Side-chain changes in an antibody against a four helix bundle protein

The target was a four helix bundle protein from an Acidobacteriota bacterium.

Target sequence: MAILTDLVVWQLADELRNEVFRLVGAERVHGDFRFRDQIRSAVSGVAANIAEGYGRRSHAEFARFLDFAMGSLRETENWLLDGAARGYWTSKQTSSAKLLCKRLTVALNNLRKYLRSTQTP

Starting antibody Fv, with the heavy and light chains each numbered sequentially: VH: EVQLVESGGGLVQPGGSLRLSCAASGFTLSDYSMHWVRQAPGKGLEWVSAIDAALGLTYYADSVKGRFTISRDNSKNTLYLQMNSLRAEDTAVYYCARDDFNSPPGYLSLDVWGQGTLVTVSS VL: DIQMTQSPSSLSASVGDRVTITCQASQDFFIIINWYQQKPGKAPKLLIYDSSNLHTGVPSRFSGSGSGTDFTFTISSLQPEDIATYYCQQWFYMPLTFGQGTKVEIK

Modelled complex:
């Protein structure tokens, strides 16, 4: 039986979370506790909302939680831009996180489209 | 023109090793997740391994885990599969394939395939 | 792992016939599939992605449908160039898994 950690979109969200946690572990970020707390919360919300939706009984409810996951993803992207503006990272240092955000956006959009097209009454 | 060309296949004894290469042209290999898929003679397709675009994280089928290693060399735009401790059941045509997540068809749809390279594991 | 079972394993049909292939997943939760065509001696080619969407350049006689655990691939009017083995592949769960294939031949 497939479990949450087998889920492709969850694995992508977990990858993004680990990369963001690595970025905020950088020495330049160390003392900015509020920034670290905010971006960690946002990126963790991506995986958390996927997990919550996966536990629901309906395609419609799953799709709704993927909307929430998308929101957390957009917030994460904003904090990545903000951290770059604060001088914490170069564009090159955030390139993997940005690519994961792009991949996750596509995966979430495709899954939401699929779930809505296959909703049961 | 987008192309994948595999090479490095051949005859190898059980317990031996072989390294497959997959040269990419017309696109930057590191922008995509890349996969190896194999097909035993007269049989169906079996997913073997993947390396993701972002972090280079690697994934393996249980049947090859611990024996095969996927890797890439971005400066040569080339994907590799290092196969160790080869067994008769590893005999197959090995394909490399591209996973395009940026546009339709979307995530984990293998939109470009090479023509394959044959690996034969036999005494 | 999610097992994908195709039916039939092989079929023969006449040019112009409607051909239907089914693919069933071993788990009845969220499954999304792609369909591939492999002509003899050639590499597989993506035809249908995310259960029902035609890949660029694929003739409109090919279609896919289904959800849950039961998926259908249809060739509305079989052509001589459609001689191939067809594979379903799920992507929702890792590892990726393929059906065993359906060989289509012309009578």
């Amino acid at each position: 039986m497939a479990i949450l950690t087998d889920l492709v979109v969850w694995q992508l969200a977990d990858e993004l979370r680990n990369e963001v946690f690595r970025l905020v572990g950088a020495e330049r970020v160390h003392g900015d506790f509020r920034f670290r707390d905010q971006i960690r919360s946002a990126v963790s919300g991506v995986a958390a909302n996927i997990a919550e939706g996966y536990g629901r009984r309906s395609h419609a409810e799953f799709a709704r939680f993927l909307d929430f996951a998308m929101g957390s993803l957009r917030e994460t992207e904003n904090w990545l831009l903000d951290g770059a503006a604060r001088g914490y990272w170069t564009s090159k240092q955030t390139s993997s996180a940005k690519l994961l955000c792009k991949r996750l956006t596509v995966a979430l959009n495709n899954l939401r489209k699929y779930l809505r097209s296959t909703q049961t009454p | 023109e987008v192309q994948l060309v595999e090479s490095g296949g051949g005859l190898v004894q059980p317990g031996g090793s072989l390294r497959l290469s997959c040269a990419a042209s017309g696109f930057t290999l590191s922008d995509y997740s890349m996969h190896w898929v194999r097909q035993a003679p007269g049989k169906g397709l079996e997913w073997v391994s993947a390396i993701d675009a972002a972090l280079g994280l690697t994934y393996y089928a249980d049947s090859v885990k611990g024996r095969f290693t996927i890797s890439r060399d971005n400066s040569k735009n080339t994907l590799y599969l290092q196969m160790n401790s080869l067994r008769a059941e590893d005999t197959a045509v090995y394909y490399c394939a591209r996973d395009d997540f940026n546009s339709p068809p979307g995530y984990l749809s293998l939109d470009v395939w090479g023509q394959g390279t044959l690996v034969t594991v036999s005494s | 792992d999610i097992q994908m079972t195709q039916s039939p394993s092989s079929l023969s049909a006449s040019v112009g016939d409607r051909v239907t292939i089914t693919c069933q997943a071993s788990q009845d939760f969220f499954i999304i599939i792609n369909w591939y065509q492999q002509k003899p001696g050639k590499a597989p080619k993506l035809l249908i992605y995310d259960s029902s969407n035609l890949h660029t350049g694929v003739p409109s006689r090919f279609s896919g449908s289904g959800s849950g655990t039961d998926f259908t691939f249809t060739i509305s009017s079989l052509q001589p160039e459609d001689i191939a083995t067809y594979y379903c592949q799920q992507w929702f769960y890792m590892p990726l898994t393929f059906g065993q294939g359906t060989k289509v031949e012309i009578k």

All structures and outcomes here were predictions of interface quality, untested by experiment.

The first candidate, light p.Phe30Tyr + light p.Trp91Asp, ranked far lower than the starting design, which remained the reference, the best design so far. Light Phe30 in CDR-L1 had nestled among target Tyr54, His59, Phe62 and Leu115, while light Trp91 in CDR-L3 had grazed target Val8. The altered antibody could not be placed reliably, so its contacts were unknown. Bringing a hydroxyl and a charge into largely nonpolar surroundings may have been costly.

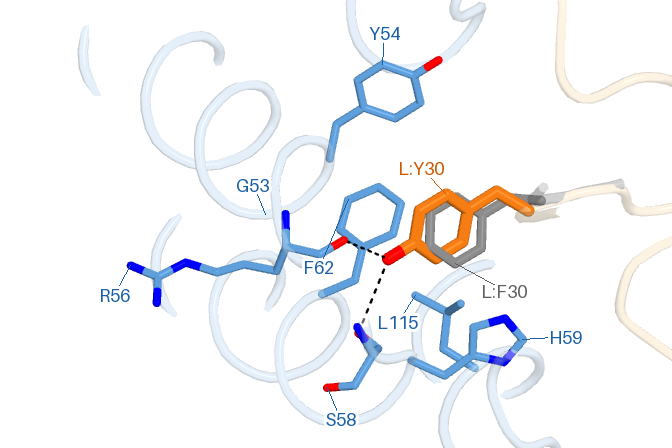
Light p.Phe30Tyr is shown near target Tyr54, His59, Phe62 and Leu115, with the old side chain gray, the new one orange and target residues blue. Here and below, any dashes link polar atoms that lie close in one sampled model; the discussion ignores those that don't recur across predictions.

Heavy p.Leu55Glu + light p.Ser51Thr was computed to be unfavorable. Heavy Leu55 in CDR-H2 had rested against target Glu19 and Leu100, and light Ser51 in CDR-L2 had just reached target Tyr114. Again no dependable model of the complex emerged. A glutamate would plausibly be repelled by target Glu19, though the two changes were not tested apart.

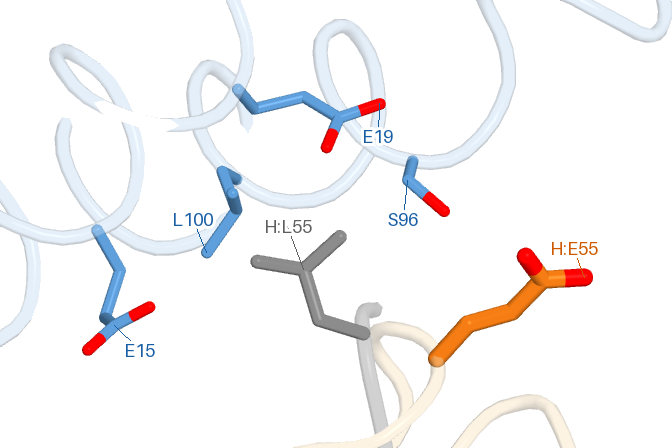
Heavy p.Leu55Glu is shown with target Glu15, Glu19, Ser96 and Leu100.

Heavy p.Phe101Tyr + light p.Ile32Leu ranked about level with the reference and was not kept. In CDR-H3, heavy Phe101 had lain across target Leu99, Lys102 and Arg103, whereas tyrosine met only Leu99. In CDR-L1, the new leucine kept target Tyr114 but lost Leu111, and nearby light Phe30 lost target Tyr54. Some of this packing was apparently dispensable.

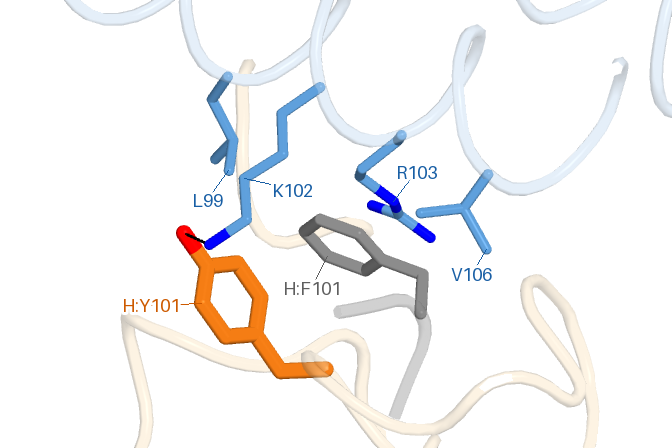
Heavy p.Phe101Tyr is shown with target Leu99, Lys102, Arg103 and Val106.

Heavy p.Phe101Val + light p.Phe92Met was predicted to stabilize the complex and became the reference. The smaller heavy Val101 retained only target Arg103. In CDR-L3, light Met92 preserved the contacts with target Leu7 and Leu111 and the main-chain hydrogen bond with Val8, but gave up Phe62. These losses did not explain the gain. A flexible methionine may have fitted this hydrophobic patch more easily than a rigid ring, but this candidate alone could not assign the credit.

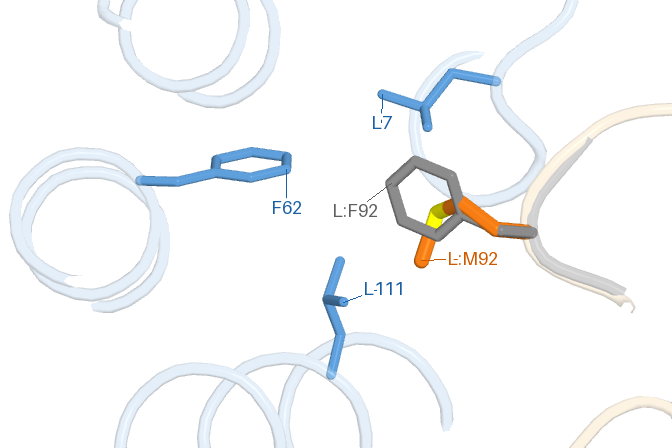
Light p.Phe92Met is shown with target Leu7, Phe62 and Leu111.

Light p.Phe29Tyr was computed to be roughly neutral and was set aside. Either ring at this CDR-L1 position leaned on target Arg57, and the added hydroxyl made no new hydrogen bond to the target. Contacts of light Gln27 with target Met1 and of light Ser51 with target Tyr114 disappeared at no evident cost.

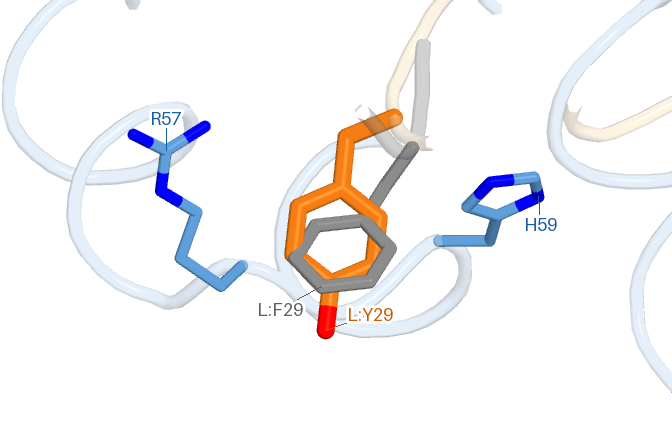
Light p.Phe29Tyr is shown with target Arg57 and His59.

Heavy p.Leu55Tyr + heavy p.Asn102Phe was inferior by the score. Heavy Tyr55 kept the leucine's contact with target Leu100 and added packing and a hydrogen bond with Glu19. In CDR-H3, heavy Phe102 traded the asparagine's hydrogen bond to target Lys102 for packing against Leu99 and Lys102. Light Gln27 and Ser51 also lost contacts. The forfeited hydrogen bond or the bulk of two rings may have outweighed the new interactions.

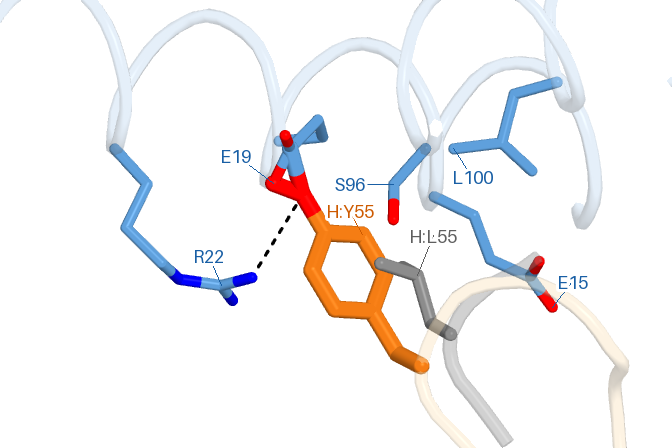
Heavy p.Leu55Tyr is shown with target Glu19, Arg22 and Leu100.

Heavy p.Gly106Ser + heavy p.Tyr107Arg, both in CDR-H3, was predicted to destabilize the complex. Heavy Tyr107 had covered target Val8, Leu12, Arg103 and Ala107 and hydrogen-bonded to Arg103, but arginine only brushed Val106 and Asn110. Heavy Ser106 met target Val106, where glycine had skimmed Asn110, and heavy Leu108 shifted from target Val8 to Ala107. The likeliest cost was replacing a well-seated ring with a positive charge on a mostly hydrophobic surface beside target Arg103.

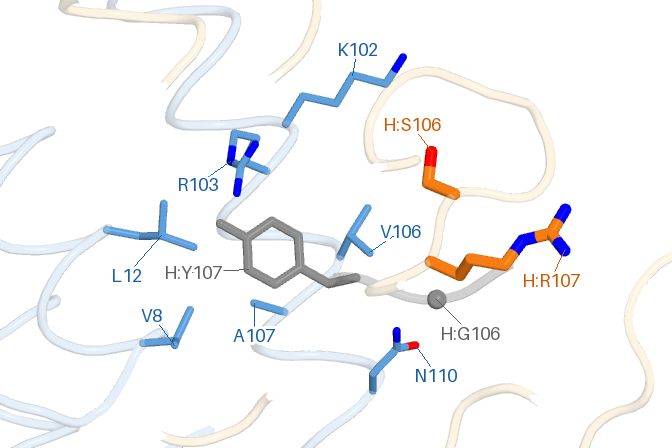
Heavy p.Gly106Ser + heavy p.Tyr107Arg is shown with target Val8, Leu12, Arg103, Val106, Ala107 and Asn110.

With heavy p.Tyr59Arg + light p.Tyr93Glu, the design ranked far lower. Heavy Tyr59 in CDR-H2 had hydrogen-bonded to target Glu15, and light Tyr93 in CDR-L3 had lain against target Ala2, Asp6, Leu7 and Tyr54. The new arrangement was too uncertain to read. Glutamate would have removed a broad aromatic surface and put a negative charge near target Asp6, a plausible penalty, although the arginine could also have contributed.

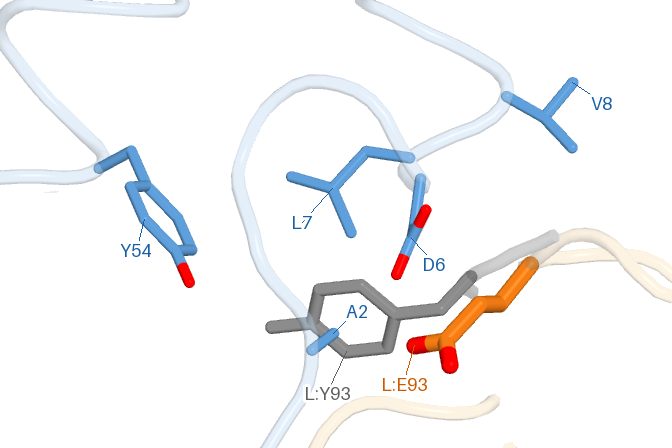
Light p.Tyr93Glu is shown with target Ala2, Asp6, Leu7 and Tyr54.

Heavy p.Tyr59Asn + heavy p.Pro104Gly was superior by the score, and both changes passed into the reference. Heavy Asn59 gave up the hydrogen bond to target Glu15, and neither it nor either residue at heavy position 104 in CDR-H3 touched the target consistently. Light Met92 gained target Phe62, while heavy Ala54 lost a backbone hydrogen bond to target Ser96 and light Asp50 lost contact with target Asn110. The contacts offered no clear explanation. Glycine permits backbone angles that proline forbids, so the loop may have relaxed.

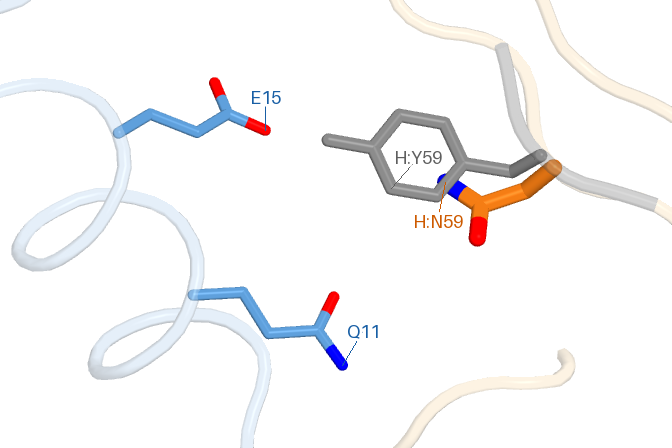
Heavy p.Tyr59Asn is shown with target Gln11 and Glu15.

Light p.Met92Phe, a return to the starting residue, was computed to be unfavorable. Both side chains contacted target Leu7, Phe62 and Leu111, and the main-chain bond with Val8 persisted. Heavy Ala54 and Leu55 even gained interactions. This single change isolated a preference for methionine in this background, perhaps a matter of shape, since its partners were identical.

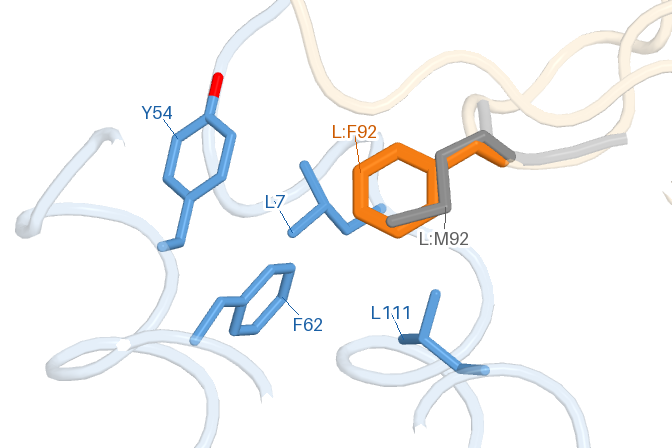
Light p.Met92Phe is shown with target Leu7, Tyr54, Phe62 and Leu111.

Light p.Phe30Leu + light p.Ile31Leu ranked lower than the reference. Light Leu30 kept target His59, Phe62 and Leu115 and picked up Tyr114, but no longer reached Tyr54, Arg57 or Ser58. Light Leu31 lost the backbone hydrogen bond that isoleucine had made to target Tyr114. In CDR-L3, light Met92 lost target Phe62, and light Tyr93 lost its hydrogen bond to target Tyr54. Leucine seemed too small to span the surface the ring had covered, though either change could have been responsible.

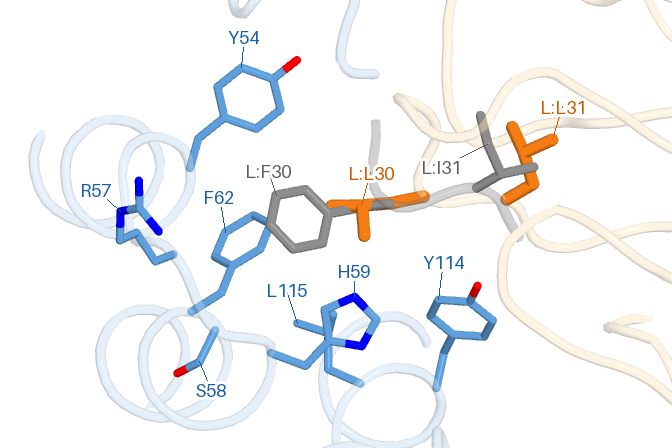
Light p.Phe30Leu + light p.Ile31Leu is shown with target Tyr54, Arg57, His59, Phe62, Tyr114 and Leu115.

Light p.Phe29Tyr + light p.Ile31Val was inferior by the score. The ring at light position 29 moved from target Ala2 to Arg57. Light Val31 preserved the backbone hydrogen bond to target Tyr114, and light Gly68 added another. However, light Phe30, between the two changes, lost target Tyr54, Arg57 and Ser58, suggesting that the cost lay in disturbing an unchanged neighbor.

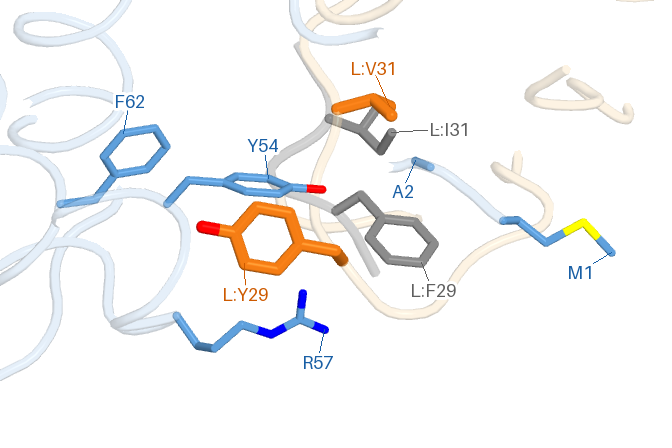
Light p.Phe29Tyr + light p.Ile31Val is shown with target Ala2, Tyr54, Arg57 and Phe62.

Light p.Phe29Pro + light p.Ser51Pro left the predicted stability about unchanged, and the reference stood. Light Pro29 lost target Ala2 and found no lasting partner, while light Pro51 touched target Tyr114 as serine had. Light Ser67 and Gly68 gained interactions with that tyrosine, and heavy Ala54 regained its bond to target Ser96. Either the ring at light position 29 contributed little or these gains offset its removal.

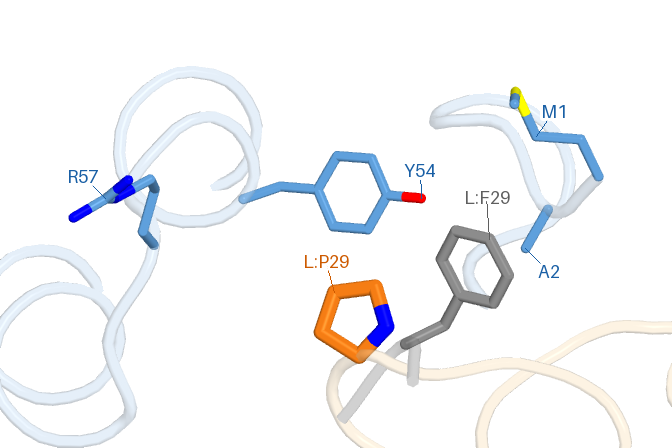
Light p.Phe29Pro is shown with target Met1, Ala2, Tyr54 and Arg57.

Heavy p.Leu57Phe + light p.Tyr93Leu was predicted to destabilize the complex. In CDR-H2, heavy Phe57 lay against target Glu15 just as leucine had. Light Leu93 held on to target Ala2, Asp6 and Leu7 but lost both packing and a hydrogen bond with Tyr54, and light Met92 lost target Phe62. Gains at heavy Leu55 and Pro105 did not compensate. The reach and hydroxyl of light Tyr93 probably mattered, although that change was not isolated.

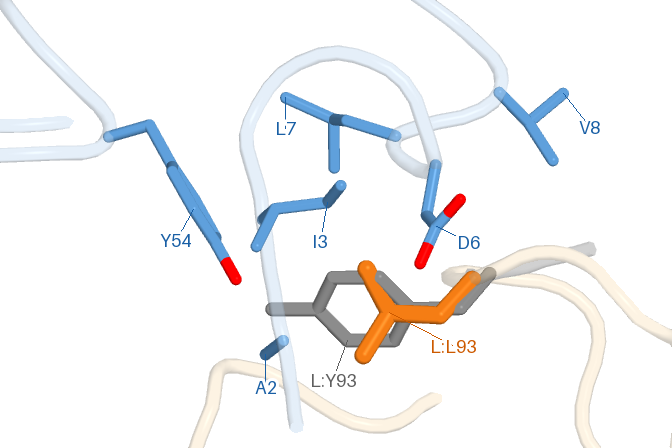
Light p.Tyr93Leu is shown with target Ala2, Asp6, Leu7 and Tyr54.

Heavy p.Leu57His + heavy p.Val101Gln was comparable by the score and was not carried forward. Heavy His57 made only glancing contact with target Glu15, and heavy Gln101 left target Arg103 to skim Val106. Heavy Leu55 exchanged target Leu100 for Glu19. The tolerance of two polar replacements suggested that hydrophobic packing was not essential at either changed position.

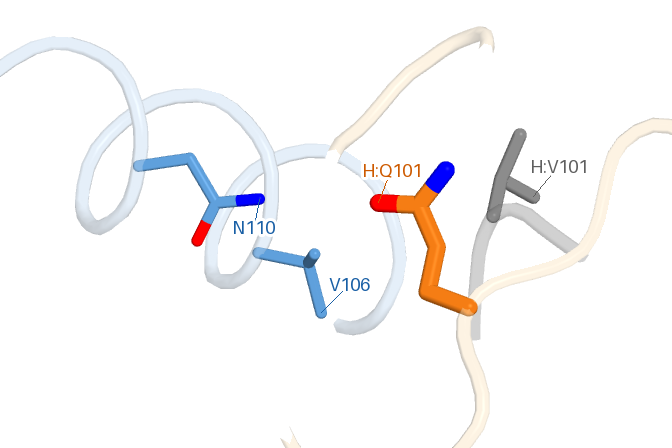
Heavy p.Val101Gln is shown with target Val106 and Asn110, with the previous antibody superimposed on the new pose.

Heavy p.Leu57Arg was computed to be strongly favorable and became the reference. Leucine had offered only a nonpolar surface to target Glu15. Arginine kept that contact, lay along target Gln11, hydrogen-bonded to its backbone and formed a salt bridge with target Asp14. Nearby, heavy Ala53, Ala54 and Leu55 gained contacts with target Arg103, Ser96 and Glu19, respectively. The gain belonged to this one change, most likely because a long, positive side chain could both reach and complement the acidic face of the helix.

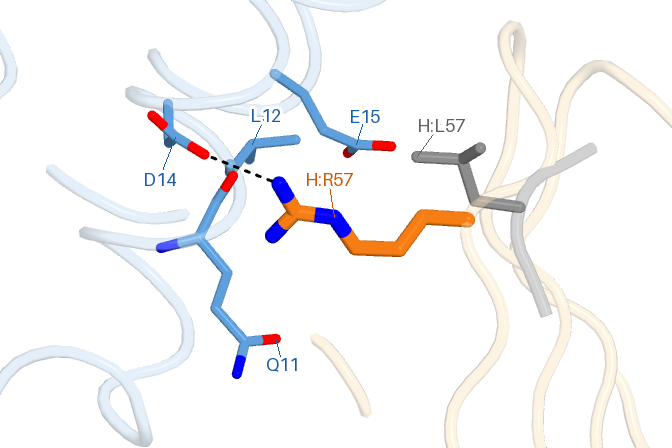
Heavy p.Leu57Arg is shown with target Gln11, Leu12, Asp14 and Glu15.

Heavy p.Ser33His + heavy p.Pro105Ala ranked far lower than this new reference. In CDR-H1, heavy His33 pressed against and hydrogen-bonded to target Arg103, which serine had hardly reached. In CDR-H3, heavy Ala105 lost the proline's backbone hydrogen bond to target Asn110. Heavy Ala53 also lost target Arg103, and the salt bridge between heavy Arg57 and target Asp14 broke. Crowding by histidine or a loosened loop may have displaced interactions worth more than those gained.

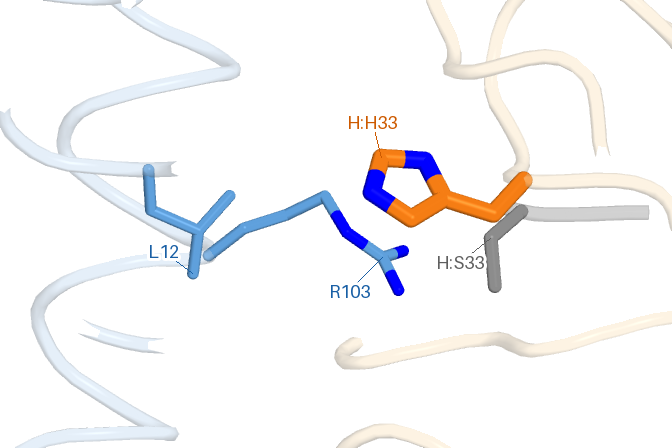
Heavy p.Ser33His is shown with target Leu12 and Arg103.

The best design overall carried heavy p.Leu57Arg + heavy p.Tyr59Asn + heavy p.Phe101Val + heavy p.Pro104Gly + light p.Phe92Met. It ranked far higher than the starting antibody, and its interface was modelled with confidence.

Its sequence was: VH: EVQLVESGGGLVQPGGSLRLSCAASGFTLSDYSMHWVRQAPGKGLEWVSAIDAALGRTNYADSVKGRFTISRDNSKNTLYLQMNSLRAEDTAVYYCARDDVNSGPGYLSLDVWGQGTLVTVSS VL: DIQMTQSPSSLSASVGDRVTITCQASQDFFIIINWYQQKPGKAPKLLIYDSSNLHTGVPSRFSGSGSGTDFTFTISSLQPEDIATYYCQQWMYMPLTFGQGTKVEIK

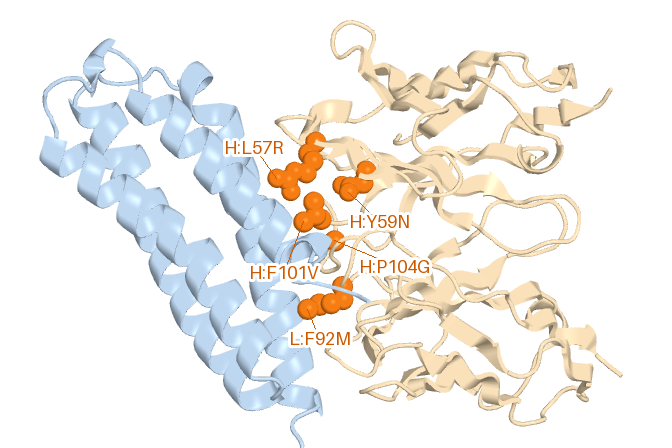
The whole final complex is shown with the target pale blue, the antibody pale orange and the side chains that differ from the start as orange spheres.

Against this target, the predictions most clearly favored arginine at heavy position 57, facing target Gln11, Asp14 and Glu15, and methionine over phenylalanine at light position 92, among target Leu7, Phe62 and Leu111. Each was supported by a single-change candidate. On the less direct evidence of paired changes, they favored keeping three aromatic residues: light Phe30 against the target stretch from Tyr54 to Phe62, light Tyr93 between the target's N-terminus and Tyr54, and heavy Tyr107 over target Val8, Leu12 and Ala107. The best design also held backbone hydrogen bonds from light Ile31, Met92 and Met94 to target Tyr114, Val8 and Asp6, respectively, and from heavy Pro105 to target Asn110. Light position 29 and heavy position 101 appeared more permissive.

The predictions disfavored candidates that put acidic side chains at heavy position 55 or light positions 91 and 93, added bulk at heavy positions 33, 55 and 102, or replaced any of the three aromatic residues. Extra contacts alone did not ensure a higher rank. The modelled interface was best served by complementing the target's local charge while leaving the aromatic packing and these backbone bonds in place.